VapC is a bacterial ribonuclease, the toxin of a toxin–antitoxin pair. The site considered here spans several of its helices along with neighboring strands and loops, and it offers a mix of hydrophobic side chains, arginines and exposed backbone.

The target sequence: MGTRLLDTNIVSYLFKGHSLAAAYRPHLAGHTMAVCFMTEAELFEGALRARWGSRRWARLEALLSTFLYIPSSPDLSRGWAQVRTERQTQPIGAADAWIAAAALVHGCELVTHNPSDFQGIAGLTVISAAP

The starting design, a 93-residue minibinder: SVIDLMSPEDAKEFRELQKKLKKALKKYNKWSRKNNKAIAKAYEVYEDDDVDEEYEKAVFEELRVTNRRFFVKSTRASRIVNRMDELIERALN

Folding the sequences together gives this model.
């Protein structure tokens, strides 16, 4: 029974009350939940681009505080480089590579609605409710 | 039993780990149930636009605490199991 690392879209579904959030409840129940620094950065970028007010910012920070937080580290940088090299003929985005590296380095199962983005990464367990 | 294949020193450690694991699993199960309840409350908050702000804050605080406590108890139980597995592998090889 391990830790589930949520990608940026999953956290967004929870924050927005998106109809897809319900599909992920069985995949979060019974597990500890984590996010990495890149998911935090992407959500903050979205908030800045949309010019969120202080109340909505505070709510986002409160939601993020409920998760375990995986910061950047030298081990994560090495994992990132390994993921990017493994996928050099089928490029993975830089943000997704950080999320994959966080899952690999910390032994988490990755929860995502876009499992094809993470296919073929050795050692990565992907959990998805995507059709 | 595999304990019979262990050195006296390893068998003593294994029996102590069995006692520790029993205690660790009780705490794991307690916090697993607390975590499931906290997640259920969080889903009420996620799905309701009109939820009271004070209630939402309390629900997220409960989830923050239970997520961390469950992680600690899960990690401890896993460490004990991993050490017991090491002793079993040593006895069999």
């Amino acid at each position: 029974m391990g830790t589930r690392l949520l990608d940026t879209n999953i956290v967004s579904y929870l924050f927005k009350g998106h109809s897809l959030a319900a599909a992920y409840r069985p995949h979060l129940a019974g597990h500890t939940m984590a996010v990495c620094f890149m998911t935090e950065a992407e959500l903050f970028e979205g908030a800045l681009r949309a010019r969120w007010g202080s109340r909505r910012w505070a709510r986002l920070e409160a939601l993020l505080s409920t998760f375990l937080y995986i910061p950047s580290s030298p081990d994560l940088s090495r994992g990132w480089a390994q993921v990017r090299t493994e996928r050099q003929t089928q490029p993975i985005g830089a943000a997704d590579a950080w999320i994959a590296a966080a899952a690999l380095v910390h032994g988490c199962e990755l929860v995502t609605h876009n499992p094809s983005d993470f296919q073929g990464i050795a050692g990565l367990t992907v959990i998805s409710a995507a059709p | 039993s595999v304990i019979d294949l262990m050195s006296p020193e390893d068998a003593k450690e294994f029996r102590e780990l069995q006692k520790k694991l029993k205690k660790a699993l009780k705490k794991y199960n307690k916090w697993s149930r607390k975590n499931n309840k906290a997640i259920a409350k969080a889903y009420e908050v996620y799905e309701d636009d009109d939820v009271d702000e004070e209630y939402e804050k309390a629900v997220f605080e409960e989830l923050r605490v239970t997520n961390r406590r469950f992680f600690v108890k899960s990690t401890r139980a896993s460490r004990i199991v991993n050490r017991m597995d090491e002793l079993i592998e040593r006895a069999l090889n």

All the structures and binding effects below came from computation, and none was measured in an experiment.

The binder met the site with two helices. The first lay against target residues including Leu14, Ala21 and Arg25, while the second ran along the target from Arg55 to Leu68. Each new design was made from the best one so far, the working design, which at first was the starting sequence.

The first design carried Y43W. Binder Tyr43, on the first helix, rested against target Leu14, Ala21 and Arg25 and hydrogen-bonded to the backbone of the latter two. Taken alone, Y43W was predicted to bind far less tightly than the working design. The variant could not be placed reliably on the target, so its contacts were unknown. Tryptophan is bulkier and lacks the hydroxyl, so it probably could not reproduce tyrosine's fit and hydrogen bonds.

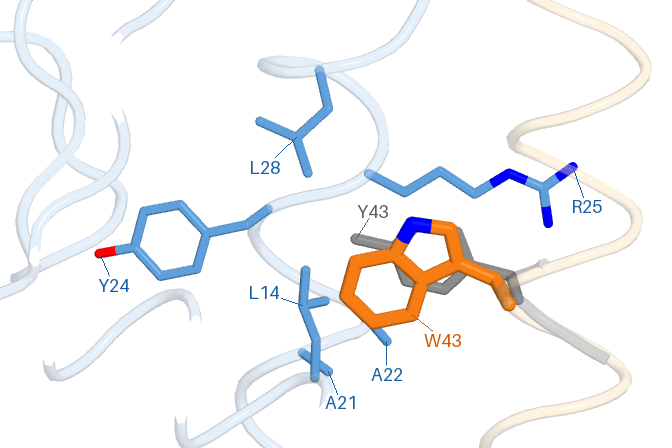
Y43W laid onto the earlier pose, with the old side chain in gray, the new one in orange, and target residues including Leu14, Ala21 and Arg25 in blue. These views use one predicted model apiece and draw its polar contacts as dashes; a bond that most other predictions lack is treated as absent in the text.

Next came F60E, on the second helix, where binder Phe60 lay against target Ala62, Leu63 and Thr66. With glutamate there, predicted affinity fell sharply, and no dependable pose emerged. A likely reason is that a charged carboxylate is costly to pull out of water onto such a largely nonpolar patch.

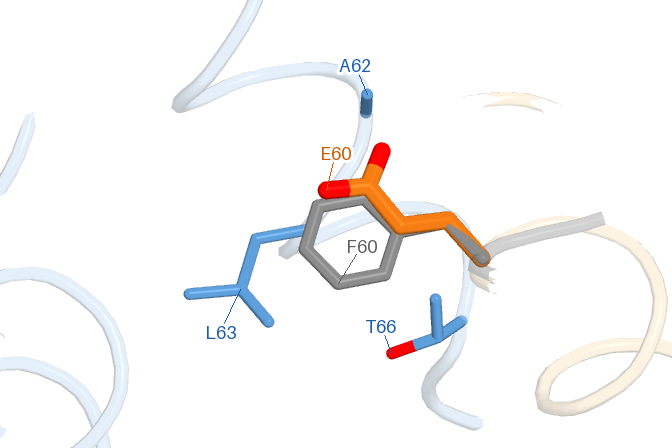
F60E superimposed on the earlier pose, beside target Ala62, Leu63 and Thr66.

E47P/E53L/F71V changed three binder residues at once. Glu47 had grazed target Ala22, Glu53 had formed a salt bridge with target Arg55, and Phe71 had covered target Thr32 and Leu68. The modelled bond with the target was much weaker than in the working design, with no trustworthy arrangement of the complex. Proline can disrupt a helix, leucine cannot form a salt bridge, and valine has less reach than phenylalanine, but the blame could not be divided among them.

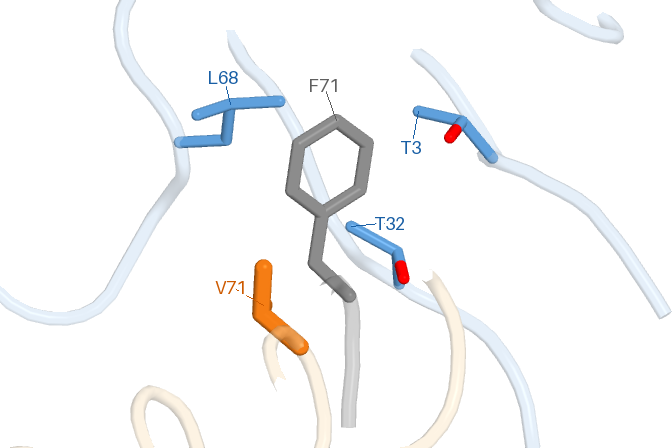
The F71V substitution with target Thr3, Thr32 and Leu68.

F60H offered another replacement for the binder phenyl ring that sat on target Ala62, Leu63 and Thr66. Computed affinity turned out far lower, and the binder's position was left uncertain. Histidine keeps a flat ring but is much more polar, which suggested that this patch cared more about hydrophobic character than ring shape.

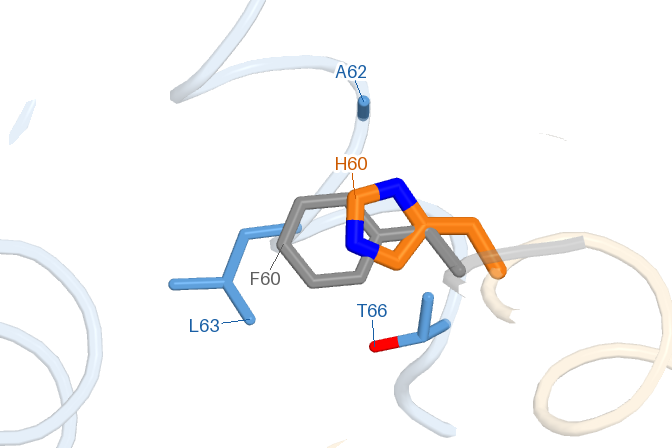
F60H with target Ala62, Leu63 and Thr66.

Y43H/E53N/F71Y altered the binder tyrosine that bonded to the backbone of target Ala21 and Arg25, the glutamate paired with target Arg55, and the phenylalanine over target Thr32 and Leu68. This variant was expected to bind far less tightly than the working design, and it gave no reliable contacts to inspect. Histidine may have been too short to make tyrosine's hydrogen bonds, though either of the other substitutions could also have contributed.

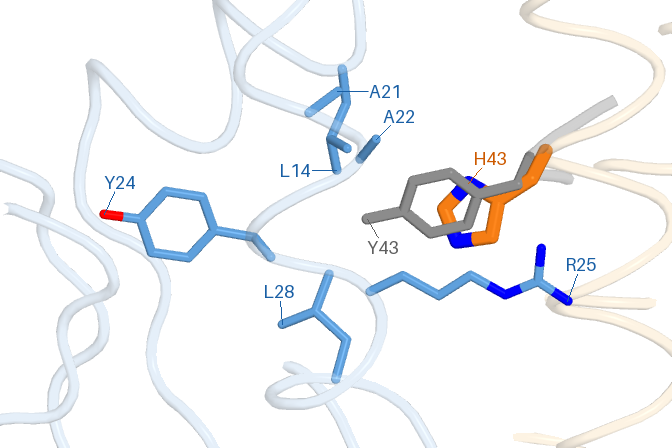
Y43H laid onto the earlier pose, among target residues including Leu14, Ala21 and Arg25.

R64I replaced a second-helix arginine that lay along target Ser65 and Thr66. When isoleucine went into the binder, predicted affinity dropped steeply, and no convincing pose was found. A stiff, branched hydrocarbon may have been a poor partner for these small polar residues, although there were no new contacts to confirm that.

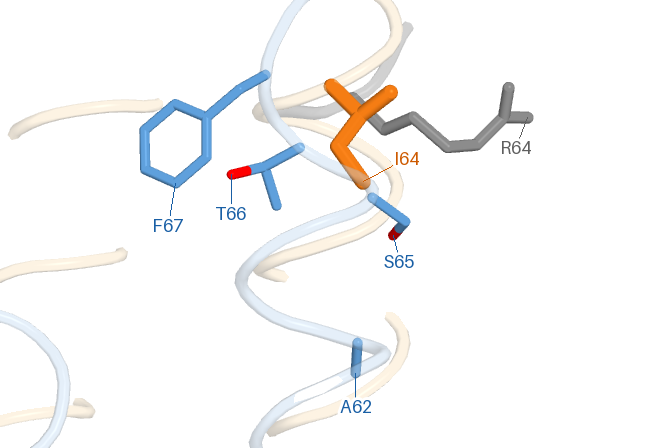
R64I superimposed on the earlier pose, near target Ala62, Ser65, Thr66 and Phe67.

E53A changed only binder Glu53, the salt-bridge partner of target Arg55. In this variant, modelled binding was much weaker, and the complex could not be predicted with confidence. Alanine cannot pair with arginine, so the starting interface may have leaned on that charge pair, though this did not prove the bridge indispensable. The starting sequence remained the working design.

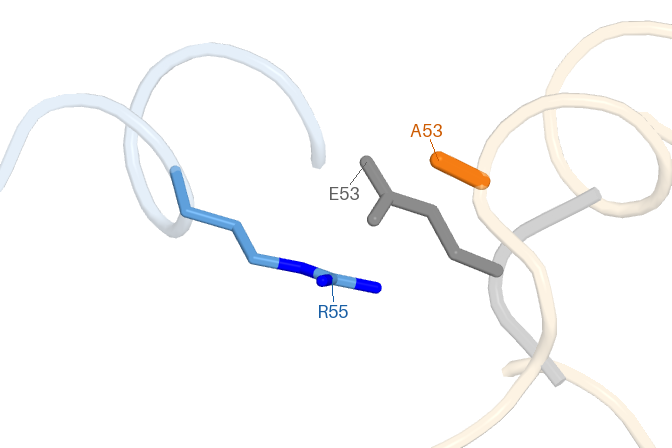
E53A with target Arg55.

Y46F removed the hydroxyl from binder Tyr46, a first-helix residue that touched target Leu14 and Leu63. Predicted affinity turned out higher, and this became the working design. The phenylalanine kept both leucine contacts, and binder Tyr43 gained one with target Leu28. A plain phenyl ring may have settled more comfortably against the leucines in this version of the interface, although its unchanged partners offered little explanation.

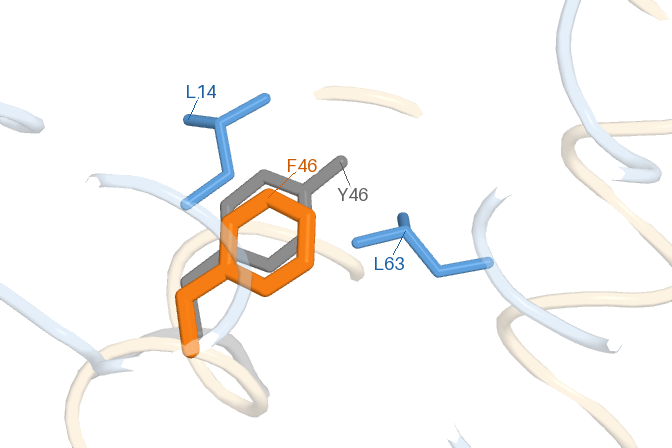
Y46F with target Leu14 and Leu63.

A42M/E47Q/F60L was built on top of Y46F. Binder Ala42 had made no steady contact, Glu47 had only brushed target Ala22, and Phe60 had rested on target Ala62, Leu63 and Thr66. Together, the substitutions were predicted to bind the target more tightly than the working design did, and all three were carried forward.

The new Met42 reached target Leu14 and Leu63, Leu60 kept target Ala62 and Thr66, and Gln47 had no lasting partner. Binder Phe46 left target Leu14 and picked up target Phe15 and Arg59, the backbone of binder Val45 hydrogen-bonded to that same arginine, and binder Tyr43 lost target Leu28. Plausibly, the flexible methionine filled hydrophobic space that alanine had left empty while leucine kept position 60 nonpolar, but no design isolated any one of the three.

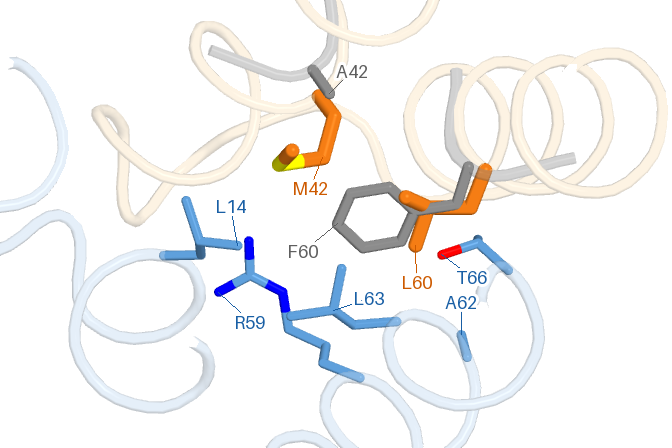
F60L and A42M with target Leu14, Arg59, Ala62, Leu63 and Thr66.

F46Y put the hydroxyl back on binder Phe46, which now touched target Phe15, Arg59 and Leu63. With tyrosine restored, predicted affinity roughly held, and the working design kept phenylalanine. The tyrosine contacted target Leu14, Phe15 and Leu63. Binder Val45 lost its hydrogen bond, while binder Leu60 and Asn67 gained packing against target Leu63 and Thr32, respectively. Phenylalanine's earlier advantage apparently depended on its surroundings.

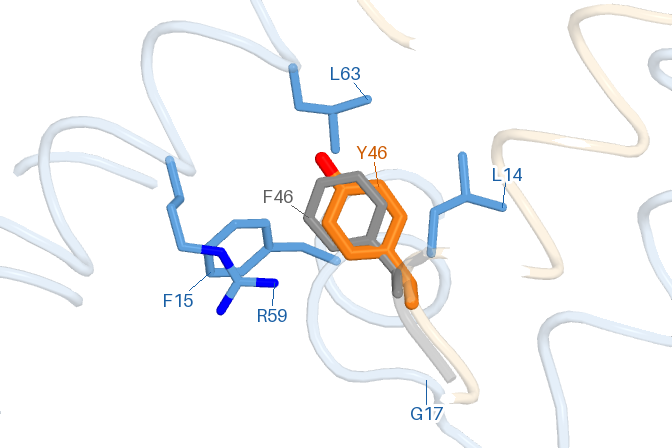
F46Y with target residues including Leu14, Phe15, Arg59 and Leu63.

F46M exchanged that same ring, set against target Phe15, Arg59 and Leu63, for a flexible chain. The modelled bond was about as strong as in the working design, which stayed unchanged. Methionine retained only target Phe15, but binder Leu60 picked up target Leu63. Position 46 seemed to accept several large, mostly nonpolar side chains, perhaps because other binder residues shared the job of covering the patch.

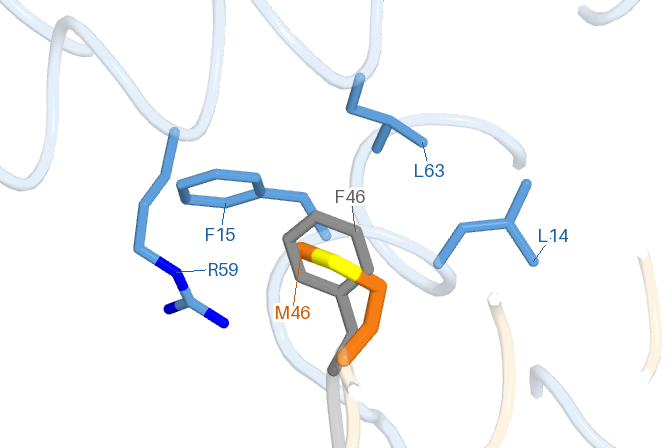
F46M with target Leu14, Phe15, Arg59 and Leu63.

R64T shortened the binder arginine lying along target Ser65 and Thr66. Computed affinity came out essentially unchanged, and the substitution was not kept. Threonine only skimmed those two residues, while binder Asn67 gained contact with target Thr32. Arginine's packing therefore looked dispensable here. Threonine is branched like isoleucine, so the contrast with R64I might reflect its smaller, polar side chain, or simply a more forgiving working design.

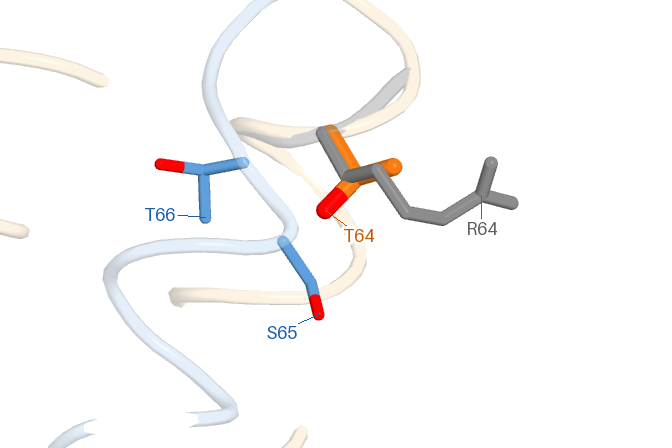
R64T with target Ser65 and Thr66.

I39F enlarged binder Ile39, a first-helix residue nestled against target Leu28 and Met33. On its own, the variant was expected to bind about as tightly as the working design, so isoleucine stayed. The ring kept both partners and added target Arg25, which also formed a salt bridge with binder Glu44. Among other shifts, binder Met42 and Tyr43 both lost target Leu14, so gains and losses may have cancelled.

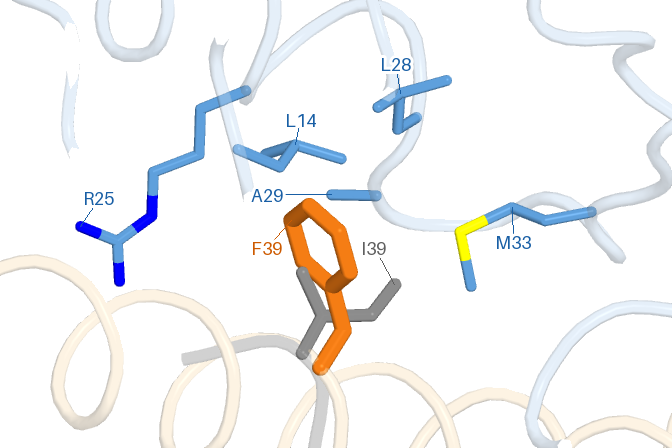
I39F with target residues including Arg25, Leu28 and Met33.

S78Q lengthened a serine far along the binder's second helix that made only glancing contact with target Met1. With glutamine in place, predicted affinity stayed about level, and the working design stood. Glutamine found no steady partner, as might be expected at the edge of an interface. The salt bridge between binder Glu53 and target Arg55 also disappeared, at no evident cost.

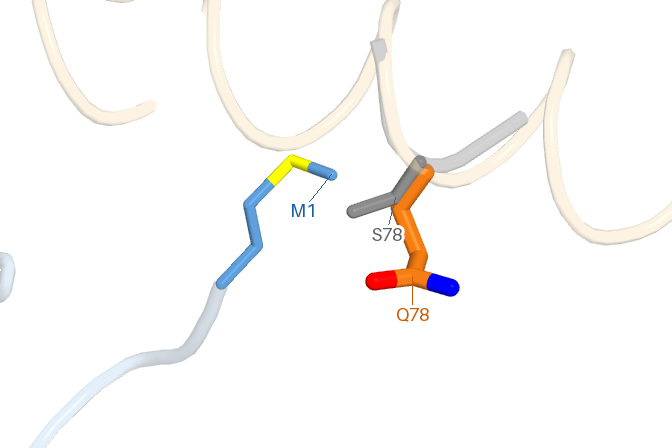
S78Q with target Met1.

V51A trimmed binder Val51, in the loop between the two helices, where it lightly touched target Arg55. Modelled binding was about as strong as before, and valine was retained. The alanine's backbone hydrogen-bonded to target Arg55, while binder Arg64 lost contact with target Ser65. The valine side chain had probably contributed little.

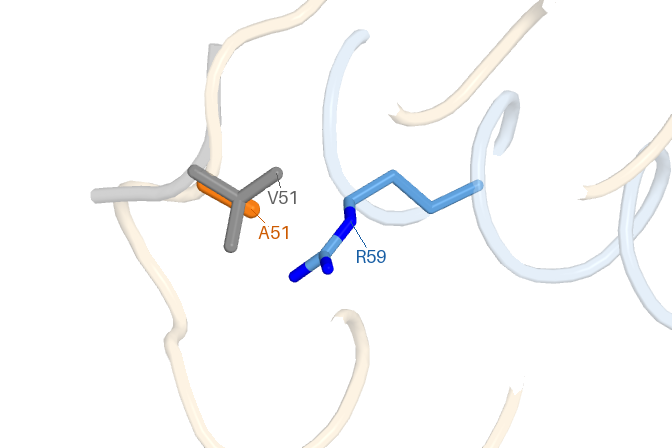
V51A with target Arg59.

E53G removed the side chain of binder Glu53, which paired with target Arg55 in the working design. Predicted affinity turned out about the same, and the substitution was not adopted. Glycine made no steady contact, and binder Leu60 gained target Leu63. Since E53A had removed the same charge from the starting design at great cost, the remodelled hydrophobic packing may have made the binder less reliant on the bridge. Alanine and glycine were never compared in the same background, however.

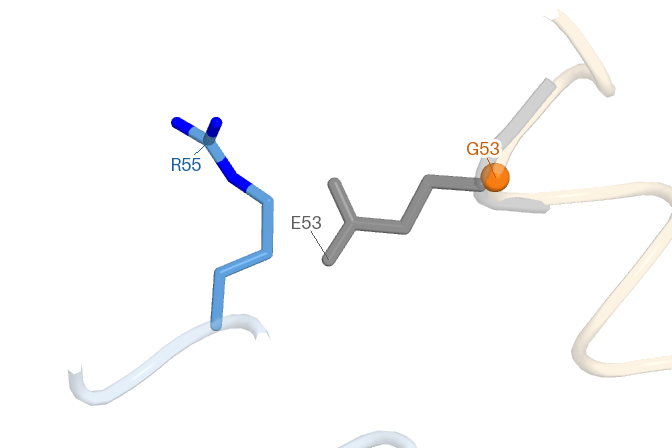
E53G with target Arg55.

The best design overall was A42M/Y46F/E47Q/F60L, which had a confidently modelled interface and was predicted to bind far better than the start.

Its sequence: SVIDLMSPEDAKEFRELQKKLKKALKKYNKWSRKNNKAIAKMYEVFQDDDVDEEYEKAVLEELRVTNRRFFVKSTRASRIVNRMDELIERALN

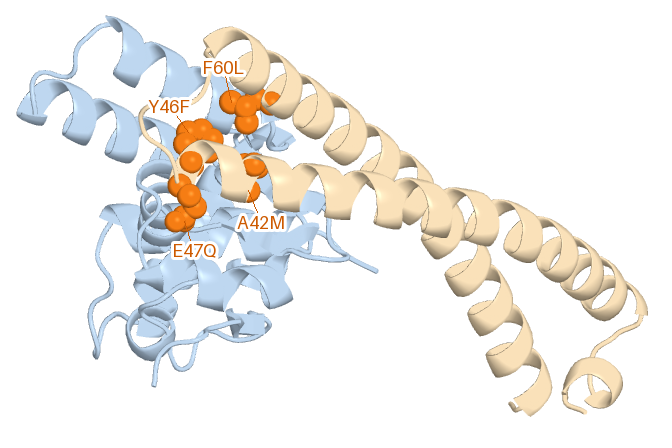
The whole final complex, with the target in pale blue, the binder in pale orange, and the side chains that differ from the start as orange spheres.

For this VapC site, the predictions favored hydrophobic cover over target Leu14, Phe15, Ala62 and Leu63. The best binder supplied it with Met42 and Leu60, which arrived together, and a large side chain at 46, where phenylalanine, tyrosine and methionine ultimately did about equally well. Binder position 39 accepted isoleucine or phenylalanine against target Leu28 and Met33. At binder position 43 the favored residue was tyrosine, which combined packing with hydrogen bonds to the target's backbone.

Around that center, binder Asn35, Asn36, Asn67 and Arg68 also bonded to the target's backbone, binder Glu56 paired with target Arg59, and binder Leu63, Phe70 and Phe71 added packing, though none of these was tested alone. The predictions argued against tryptophan at binder position 43 and against charged or polar residues at 60. Alanine at 53 and isoleucine at 64 were also costly in the starting design, yet both positions tolerated other substitutions later, so the value of these flanking contacts may depend on how well the center is packed.